Interviewer: The target is a DNA/RNA-binding protein Alba-like domain-containing protein from Coccoidea: MNNYTKGRCEEEVWQKKNLPIPNLPDDFTWMQVSGGSKIRNLLEAAWKEFNENPSIVWSASGLGLNKAITCAEMTKRKFGNLKQETVVCYREIKEYWDPKIEKLDQLVVIREVPAIHIYLSRE

The starting antibody Fv, numbered sequentially along its heavy (HC) and light (LC) chains, is: VH: QVQLVQSGAEVKKPGASVKVSCKASGYIFILFSIGWFRQAPGQGLEWIGDILPIINKTNYNEIFKGKATMTADTSTNTAYMELSSLRSEDTAVYYCSRIFGYLPSDYWGQGTLVTVSS VL: DIQMTQRPDSLSASVGDRVTMSCKSSQSLYSDDIGNDLVTWYQQKPGQPPKLLIYWASIRESGVPDRFSGSGSGTDFTFTISSLQPEDIATYYCQNALVRPPTFGQGTKVEIK

In silico complex, binder last:
């Protein structure tokens, strides 16, 4: 819109208890991956935790998708013989557009972006 | 186990088109890019392009823009690469491969020989 | 485009020899995100697709024998077969895995004397 500039974006907030993967255990490591995350740091943190609790979920949307998939595949290679449950879904994004003209109201555009939750476990 | 199975060899005349298929199994198809490569007889490998099915995003090598068209059918887990206006120089083995910029593992299809002769 | 230059173009060695080949890129292949250089090494035998041996410069793919290794950083990379076996007769390719186009070297053909 020519009379608007893009303002803030709000991503749907995921809750650990409400992840759309069936039969998750009560206790698992939850890794939320963004486009700005560094894969080397994510893997270091996750693999340290996986040694103590071999149940992990990698969650991402949009720009984080590639990184989460990479982290999950590297985790499977690191530990071997893991079970995997994957859910592909969408994440709601609210985009706020601010008017350039003083008397116009803010617009909210609702978009959906691809999202993934990858559960890996030993057993 | 991950498998990529390509369509069979093709013999074409100059000016025709060919559509090569690559059927994927053993993984979640829409989450990984499928790359297309060719190798002319006695030559090295050349990247044609890749497609990420979840968002239907294509990237083409500049030299194949307008010549190659990549698509993916998520209902059959099959990627396609079509070459138009074939010339004898397009004679090569064409490969599909599962690639993703950060992922270390590449699985390859068995290759599809396309022969273009007058 | 990143150019990948392999040396030598071909080599001939005896079974049991240590074989080394190089790959030089026109630009750094280091990824700060991954923390590695994104160089891939493939083996290709006649009539077969390429087989992934080494990724991220030095990580061996699952099922690849220990005699295959990769090293190097920045723009200079080395692939080594510590003890050449008859089944290692093939052409070996390095590949830029950092940016599109993911360019390949011209290959190094390995033969047994």
């Amino acid at each position: 819109m020519n009379n608007y500039t893009k303002g803030r974006c709000e991503e749907e907030v995921w809750q650990k208890k409400n992840l759309p993967i069936p039969n998750l255990p009560d206790d698992f490591t939850w890794m939320q991956v963004s486009g700005g995350s560094k894969i080397r740091n994510l893997l270091e943190a996750a693999w340290k935790e996986f040694n103590e609790n071999p149940s992990i979920v990698w969650s991402a949307s949009g720009l984080g998708l590639n990184k989460a998939i990479t982290c999950a595949e590297m985790t499977k290679r690191k530990f071997g013989n893991l079970k995997q449950e994957t859910v592909v879904c969408y994440r709601e994004i609210k985009e706020y557009w601010d008017p350039k003209i003083e008397k116009l109201d803010q617009l909210v555009v609702i978009r959906e972006v691809p999202a993934i939750h990858i559960y890996l476990s030993r057993e | 186990q991950v498998q990529l199975v390509q369509s069979g060899a093709e013999v074409k005349k100059p000016g025709a088109s060919v559509k090569v298929s690559c059927k994927a199994s053993g993984y979640i198809f829409i989450l990984f890019s499928i790359g297309w490569f060719r190798q002319a007889p006695g030559q090295g490998l050349e990247w044609i392009g890749d497609i990420l099915p979840i968002i239907n995003k294509t990237n083409y090598n500049e030299i194949f823009k307008g010549k190659a068209t990549m698509t993916a059918d998520t209902s059959t887990n099959t990627a396609y690469m079509e070459l138009s206006s074939l010339r004898s120089e397009d004679t090569a083995v064409y490969y599909c491969s599962r690639i993703f910029g950060y992922l270390p593992s590449d699985y390859w299809g068995q290759g599809t020989l396309v022969t273009v002769s007058s | 485009d990143i150019q990948m230059t392999q040396r030598p173009d071909s080599l001939s060695a005896s079974v049991g020899d240590r074989v080394t080949m190089s790959c030089k890129s026109s630009q750094s292949l280091y990824s700060d995100d991954i923390g590695n250089d994104l160089v891939t090494w493939y083996q290709q035998k006649p009539g077969q697709p390429p087989k992934l041996l080494i990724y991220w410069a030095s990580i061996r793919e699952s099922g690849v024998p220990d005699r295959f290794s990769g090293s190097g950083s920045g723009t200079d990379f080395t692939f080594t077969i510590s003890s050449l076996q008859p089944e290692d007769i093939a052409t070996y390719y390095c590949q830029n895995a950092l940016v599109r186009p993911p360019t390949f070297g011209q290959g190094t053909k390995v033969e047994i004397k």

Designer: Every structure and binding outcome here is predicted, not measured.

Interviewer: What does HC Phe100Leu do in CDR-H3?

Designer: It is predicted to strengthen binding, so this variant becomes the template for further substitutions. The phenylalanine rests against target Ile69, whereas leucine meets Glu73, a helical turn away. The smaller side chain may fit better in this version of the loop.

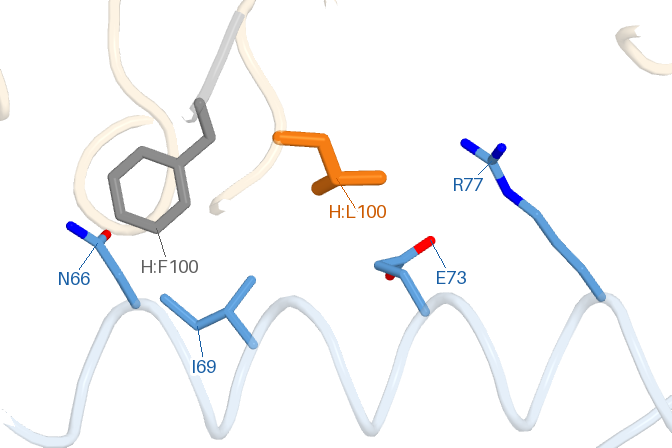
HC Phe100Leu near target Ile69 and Glu73, with the old side chain gray, the new one orange and target residues blue. Each close-up shows one of several predicted models, with close polar atoms joined by dashes; some don't hold up in repeat predictions, and the text doesn't count them.

Interviewer: How about HC Leu52Asn, Leu100Phe and Leu103Tyr?

Designer: Predicted binding is about the same, and the template stays. HC Phe100 reaches target Glu73 and Arg77, and HC Arg98 gains a salt bridge to that glutamate. However, HC position 103 loses target Met74 and HC Ile55 loses target Pro114, so gains and losses may cancel.

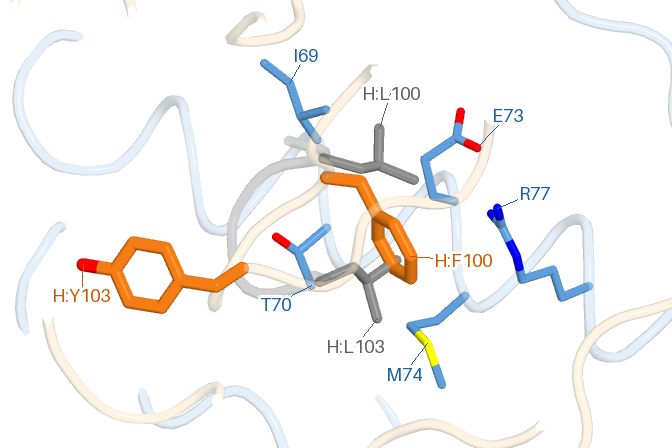
HC Leu100Phe and Leu103Tyr near target Glu73, Met74 and Arg77.

Interviewer: And HC Leu31Ser and Tyr102Phe with LC Asp33Gly?

Designer: The modelled interaction gets much weaker, so none is kept. In CDR-L1, LC Asp33 hydrogen-bonds to the backbone of target Ile39 and Arg40 and pairs with Lys67; glycine loses those bonds. In CDR-H1, serine only grazes target Ile69 and Ile116, which leucine covers. HC Phe102 retains most of tyrosine's contacts, making the other substitutions likelier causes.

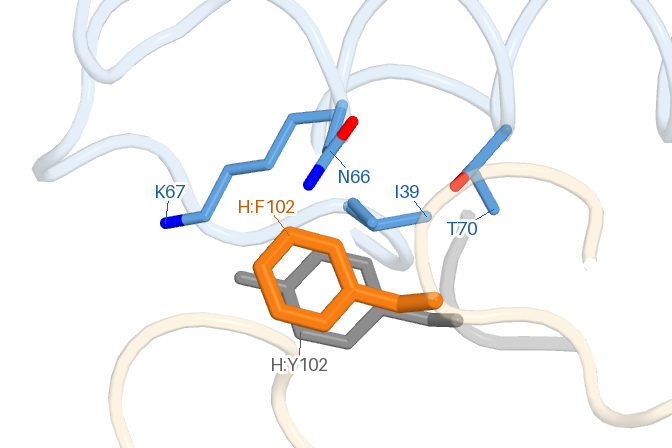
HC Tyr102Phe near target Ile39, Asn66, Lys67 and Thr70.

Interviewer: What about HC Ile54Leu in CDR-H2?

Designer: It is predicted to be harmless, without displacing the template. The side chain moves from target Leu65 and Pro114 to Val88, apparently an even trade of hydrophobic contacts.

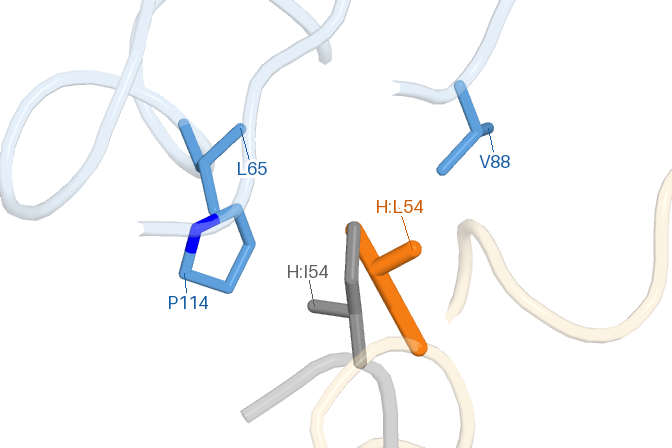
HC Ile54Leu near target Leu65, Val88 and Pro114.

Interviewer: What comes of HC Tyr102Arg with LC Asp33Tyr and Gly35Asn?

Designer: They are predicted to weaken binding greatly and are dropped. HC Arg102 loses the tyrosine's hold on target Ile39, Asn66, Lys67 and Thr70. LC Tyr33 still touches the target but lacks aspartate's hydrogen bonds and salt bridge, while LC Asp32 loses its bridges to target Lys38 and Arg40. This basic patch probably needs acidic partners.

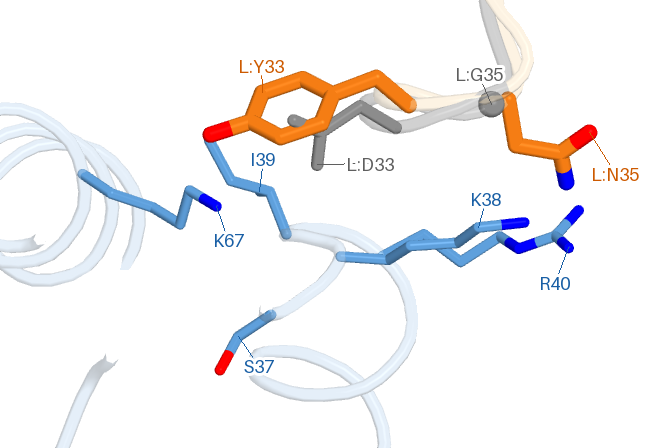
LC Asp33Tyr and Gly35Asn near target Lys38, Ile39, Arg40 and Lys67.

Interviewer: How do HC Ile28Asn, Phe32Tyr and Ile55Met fare?

Designer: The modelled interaction holds level, leaving the template as it is. In CDR-H1, asparagine gives up target Thr86, and tyrosine keeps target Ile69 but not Glu73. HC Met55 shifts from target Pro114 to Leu65, and HC Ile54 picks up target Val88, perhaps compensating.

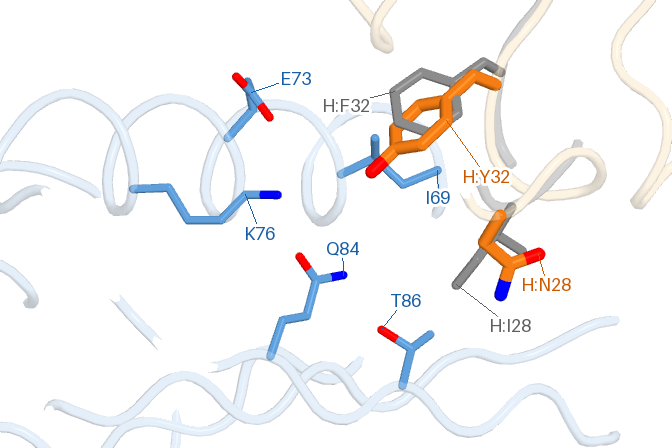
HC Phe32Tyr and Ile28Asn near target Ile69, Glu73 and Thr86.

Interviewer: And HC Ile28Val and Ile30His with LC Tyr30Met?

Designer: That set is predicted to be harmful and is discarded. HC His30 still meets target Val88, but HC Val28 loses target Thr86, and LC Met30 loses a faint contact with target Arg40. The previous trial tolerates losing the Thr86 contact, so these changes don't clearly explain the decline.

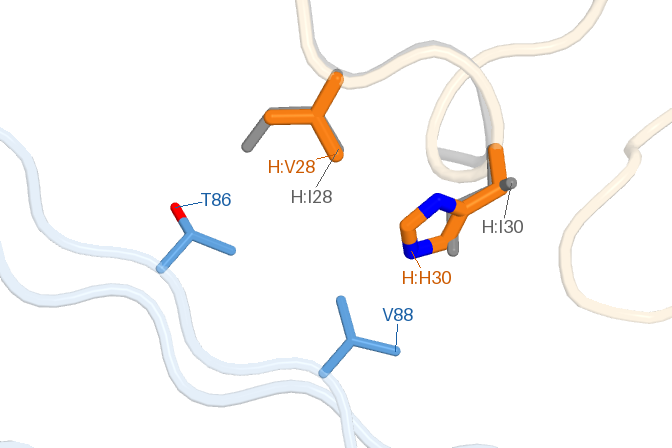
HC Ile28Val and Ile30His near target Thr86 and Val88.

Interviewer: What happens with HC Leu100Phe and Pro104Thr plus LC Leu98Tyr?

Designer: The modelled interaction gets stronger, and all three enter the template. Where leucine meets only target Glu73, the ring spreads across Thr70, Glu73, Met74 and Arg77. HC Arg98 again pairs with target Glu73. Neither HC Thr104 nor LC Tyr98, in CDR-L3, makes a lasting target contact. Since phenylalanine shows no advantage earlier, they may help by reshaping its surroundings, though nothing isolates their effects.

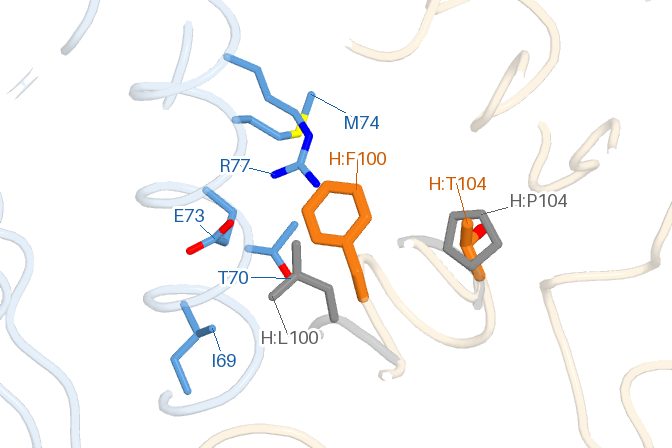
HC Leu100Phe and Pro104Thr near target Thr70, Glu73, Met74 and Arg77.

Interviewer: What about HC Leu52Asn, Ile55Tyr and Ser105Ala?

Designer: Predicted binding hardly moves, so the template stands. Tyrosine lies against target Pro114 as isoleucine does, and the other two positions have no stable target contact before or after.

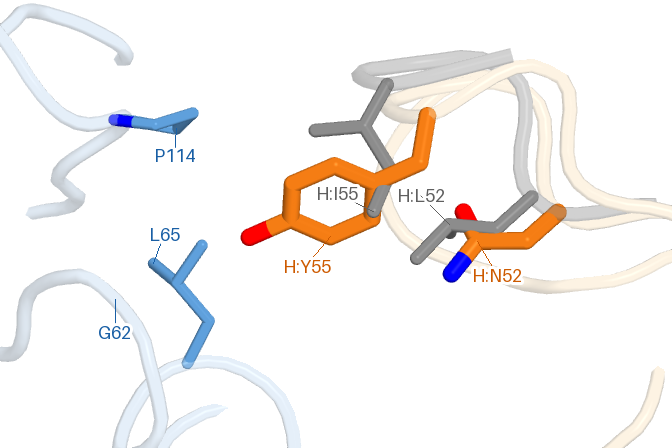
HC Ile55Tyr and Leu52Asn near target Gly62, Leu65 and Pro114.

Interviewer: And LC Val99Ser in CDR-L3?

Designer: It is predicted to be neutral and isn't carried forward. That fits a position where neither side chain engages the target.

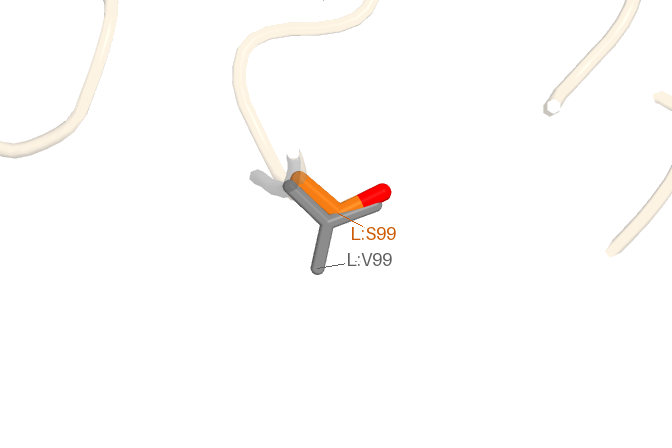
LC Val99Ser, with no target residue close enough to draw.

Interviewer: What does LC Ile34Leu do in CDR-L1?

Designer: Modelled binding stays similar, and the template keeps isoleucine. Both side chains touch target Ile39. A backbone hydrogen bond to target Arg40 disappears, possibly offset by LC Asp32 gaining bonds to target Lys38 and Arg40.

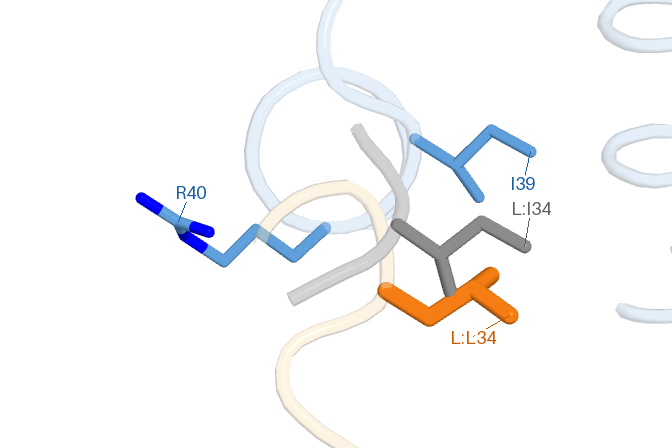
LC Ile34Leu near target Ile39 and Arg40.

Interviewer: How about LC Ile34Asp, Trp56Leu and Glu61Ala?

Designer: Together they are predicted to be harmless, though the template is unchanged. In CDR-L2, leucine merely brushes target Met74, where tryptophan covers Ile39, Thr70 and Met74, and alanine loses the salt bridge to target Arg77. LC Asp34 makes little contact, and LC Asp33 loses its bridge to target Lys67. HC Tyr102 takes up target Thr70 and Met74, but the contacts don't fully explain such tolerance.

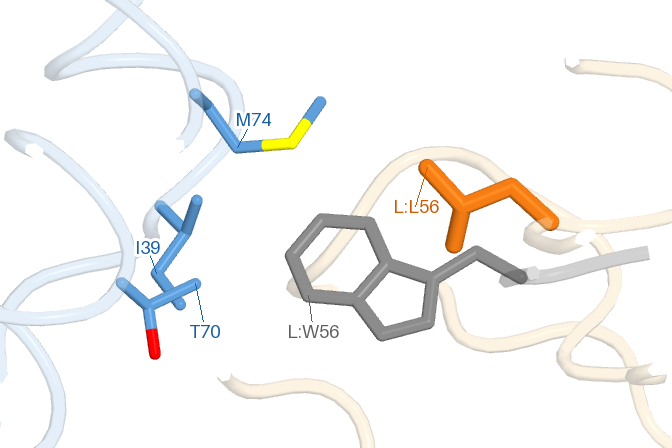
LC Trp56Leu near target Ile39, Thr70 and Met74.

Interviewer: What comes of HC Leu31Arg, Phe100Arg and Tyr102His?

Designer: They are predicted to weaken binding severely and are left behind. The antibody can't be placed reliably on the target, so its new contacts are unknown. In the template, HC Leu31 sits on target Ile69, Val88 and Ile116, and HC Phe100 lies beside target Met74 and Arg77. Positive charges plausibly suit neither site.

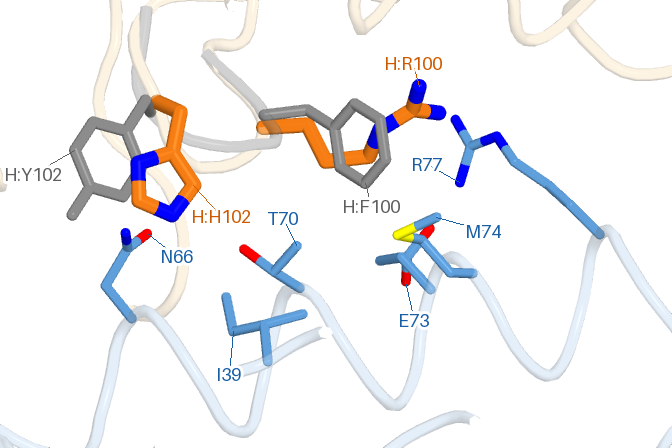
HC Phe100Arg and Tyr102His, laid onto the template's pose, near target Asn66, Glu73 and Arg77.

Interviewer: And HC Ile55Phe with LC Ile59Lys and Ala97Ser?

Designer: This combination is predicted to be helpful and becomes the template. HC Phe55 keeps target Pro114 and adds Gly62, whose lack of a side chain can let a ring approach closely. In CDR-L2, LC Lys59 leans on target Met74, which isoleucine only skims, while LC Ser97 stays off the interface. LC Asp32 also regains salt bridges to target Lys38 and Arg40. No single substitution can take the credit.

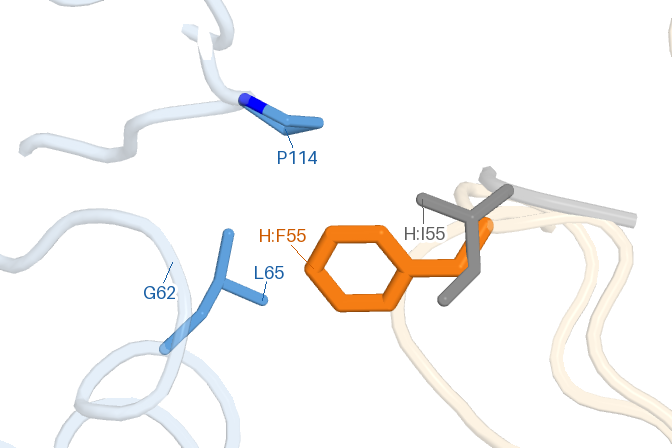
HC Ile55Phe near target Gly62, Leu65 and Pro114.

Interviewer: How does HC Phe100Met fare with LC Asp33Glu and Tyr55Phe?

Designer: The modelled interaction is essentially unchanged, as is the template. Methionine covers target Glu73, Met74 and Arg77 like the ring it replaces. Glutamate preserves aspartate's hydrogen bonds and its bridge to target Lys67. In the framework, LC Phe55 still meets target Met74 and Arg77, suggesting the hydroxyl is dispensable.

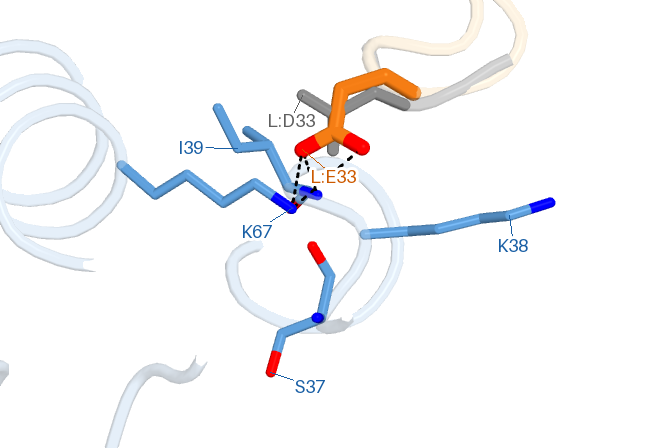
LC Asp33Glu near target Lys38, Ile39 and Lys67.

Interviewer: What about HC Leu103Tyr alone?

Designer: It makes little difference to predicted binding and isn't adopted. Neither residue holds a target contact in this template. Nearby, HC Gly101 gains a backbone hydrogen bond to target Thr70, while HC Phe100 slips off target Met74.

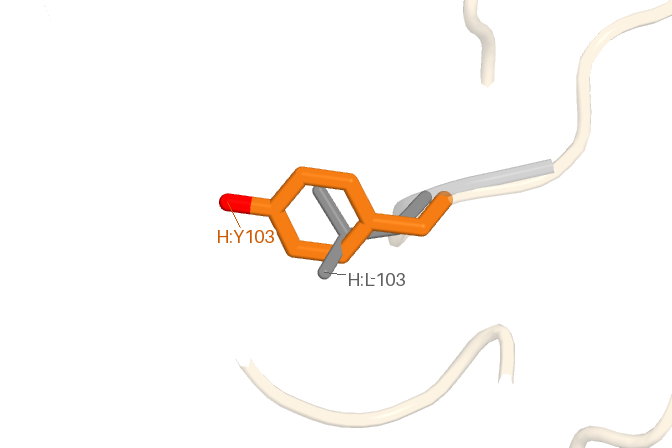
HC Leu103Tyr, with no target residue close enough to draw.

Interviewer: And HC Leu31Phe and Gly101Tyr with LC Ser62Gly?

Designer: The modelled interaction gets far weaker, so the template stays. HC Phe31 adds target Leu65 to leucine's contacts, and HC Tyr101 reaches target Ile39, Asn66 and Thr70, where glycine scarcely touches. Yet HC Phe55 loses target Gly62, HC Phe100 loses target Arg77, and LC Asp33 no longer packs against target Ile39. The added bulk may unseat neighbouring loops, or CDR-H3 may need glycine's flexibility.

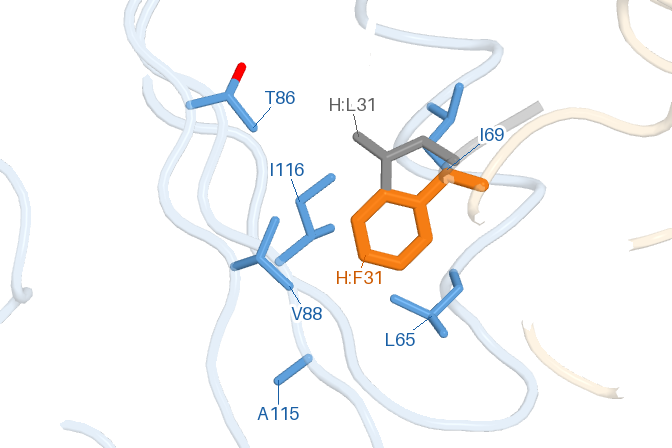
HC Leu31Phe near target Leu65, Ile69, Val88 and Ile116.

Interviewer: Which design comes out best overall?

Designer: The current template, which is predicted to bind far more strongly than the start. It carries HC Ile55Phe and Pro104Thr with LC Ile59Lys, Ala97Ser and Leu98Tyr, and has HC Phe100 restored: VH: QVQLVQSGAEVKKPGASVKVSCKASGYIFILFSIGWFRQAPGQGLEWIGDILPIFNKTNYNEIFKGKATMTADTSTNTAYMELSSLRSEDTAVYYCSRIFGYLTSDYWGQGTLVTVSS VL: DIQMTQRPDSLSASVGDRVTMSCKSSQSLYSDDIGNDLVTWYQQKPGQPPKLLIYWASKRESGVPDRFSGSGSGTDFTFTISSLQPEDIATYYCQNSYVRPPTFGQGTKVEIK

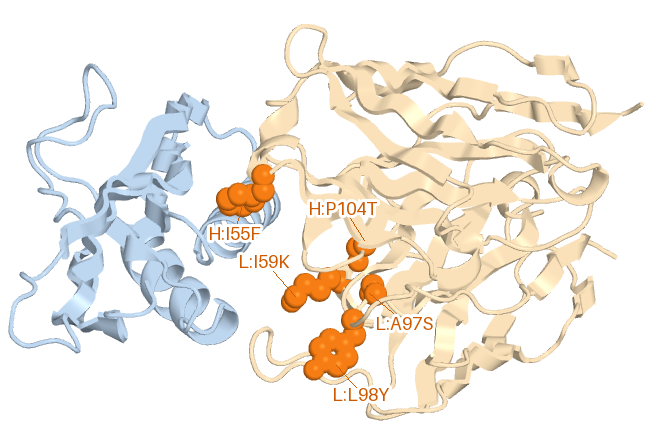
The final complex, with the target pale blue, the binder pale orange and side chains differing from the start as orange spheres.

Interviewer: What does this target want from a binder?

Designer: The predictions favor acidic residues at LC 32 and 33, facing target Lys38, Arg40 and Lys67. Either aspartate or glutamate serves at LC 33, where hydrogen bonds to the target backbone may matter more than the salt bridge.

They also favor hydrophobic cover: leucine at HC 31 on target Ile69, Val88 and Ile116, an aliphatic residue at HC 54, and phenylalanine at HC 55 over target Gly62 and Pro114. The target helix bearing Glu73, Met74 and Arg77 accepts phenylalanine, methionine or leucine at HC 100, depending on the surrounding loops, with HC Arg98 and Asp106 supplying salt bridges. CDR-L2 appears more forgiving.

The predictions disfavor combinations that strip the acid from LC 33, put polar or bulkier residues at HC 31, place arginine at HC 100 or 102, or replace HC Gly101 with a large ring. Each warning comes from grouped substitutions, so individual blame remains an inference.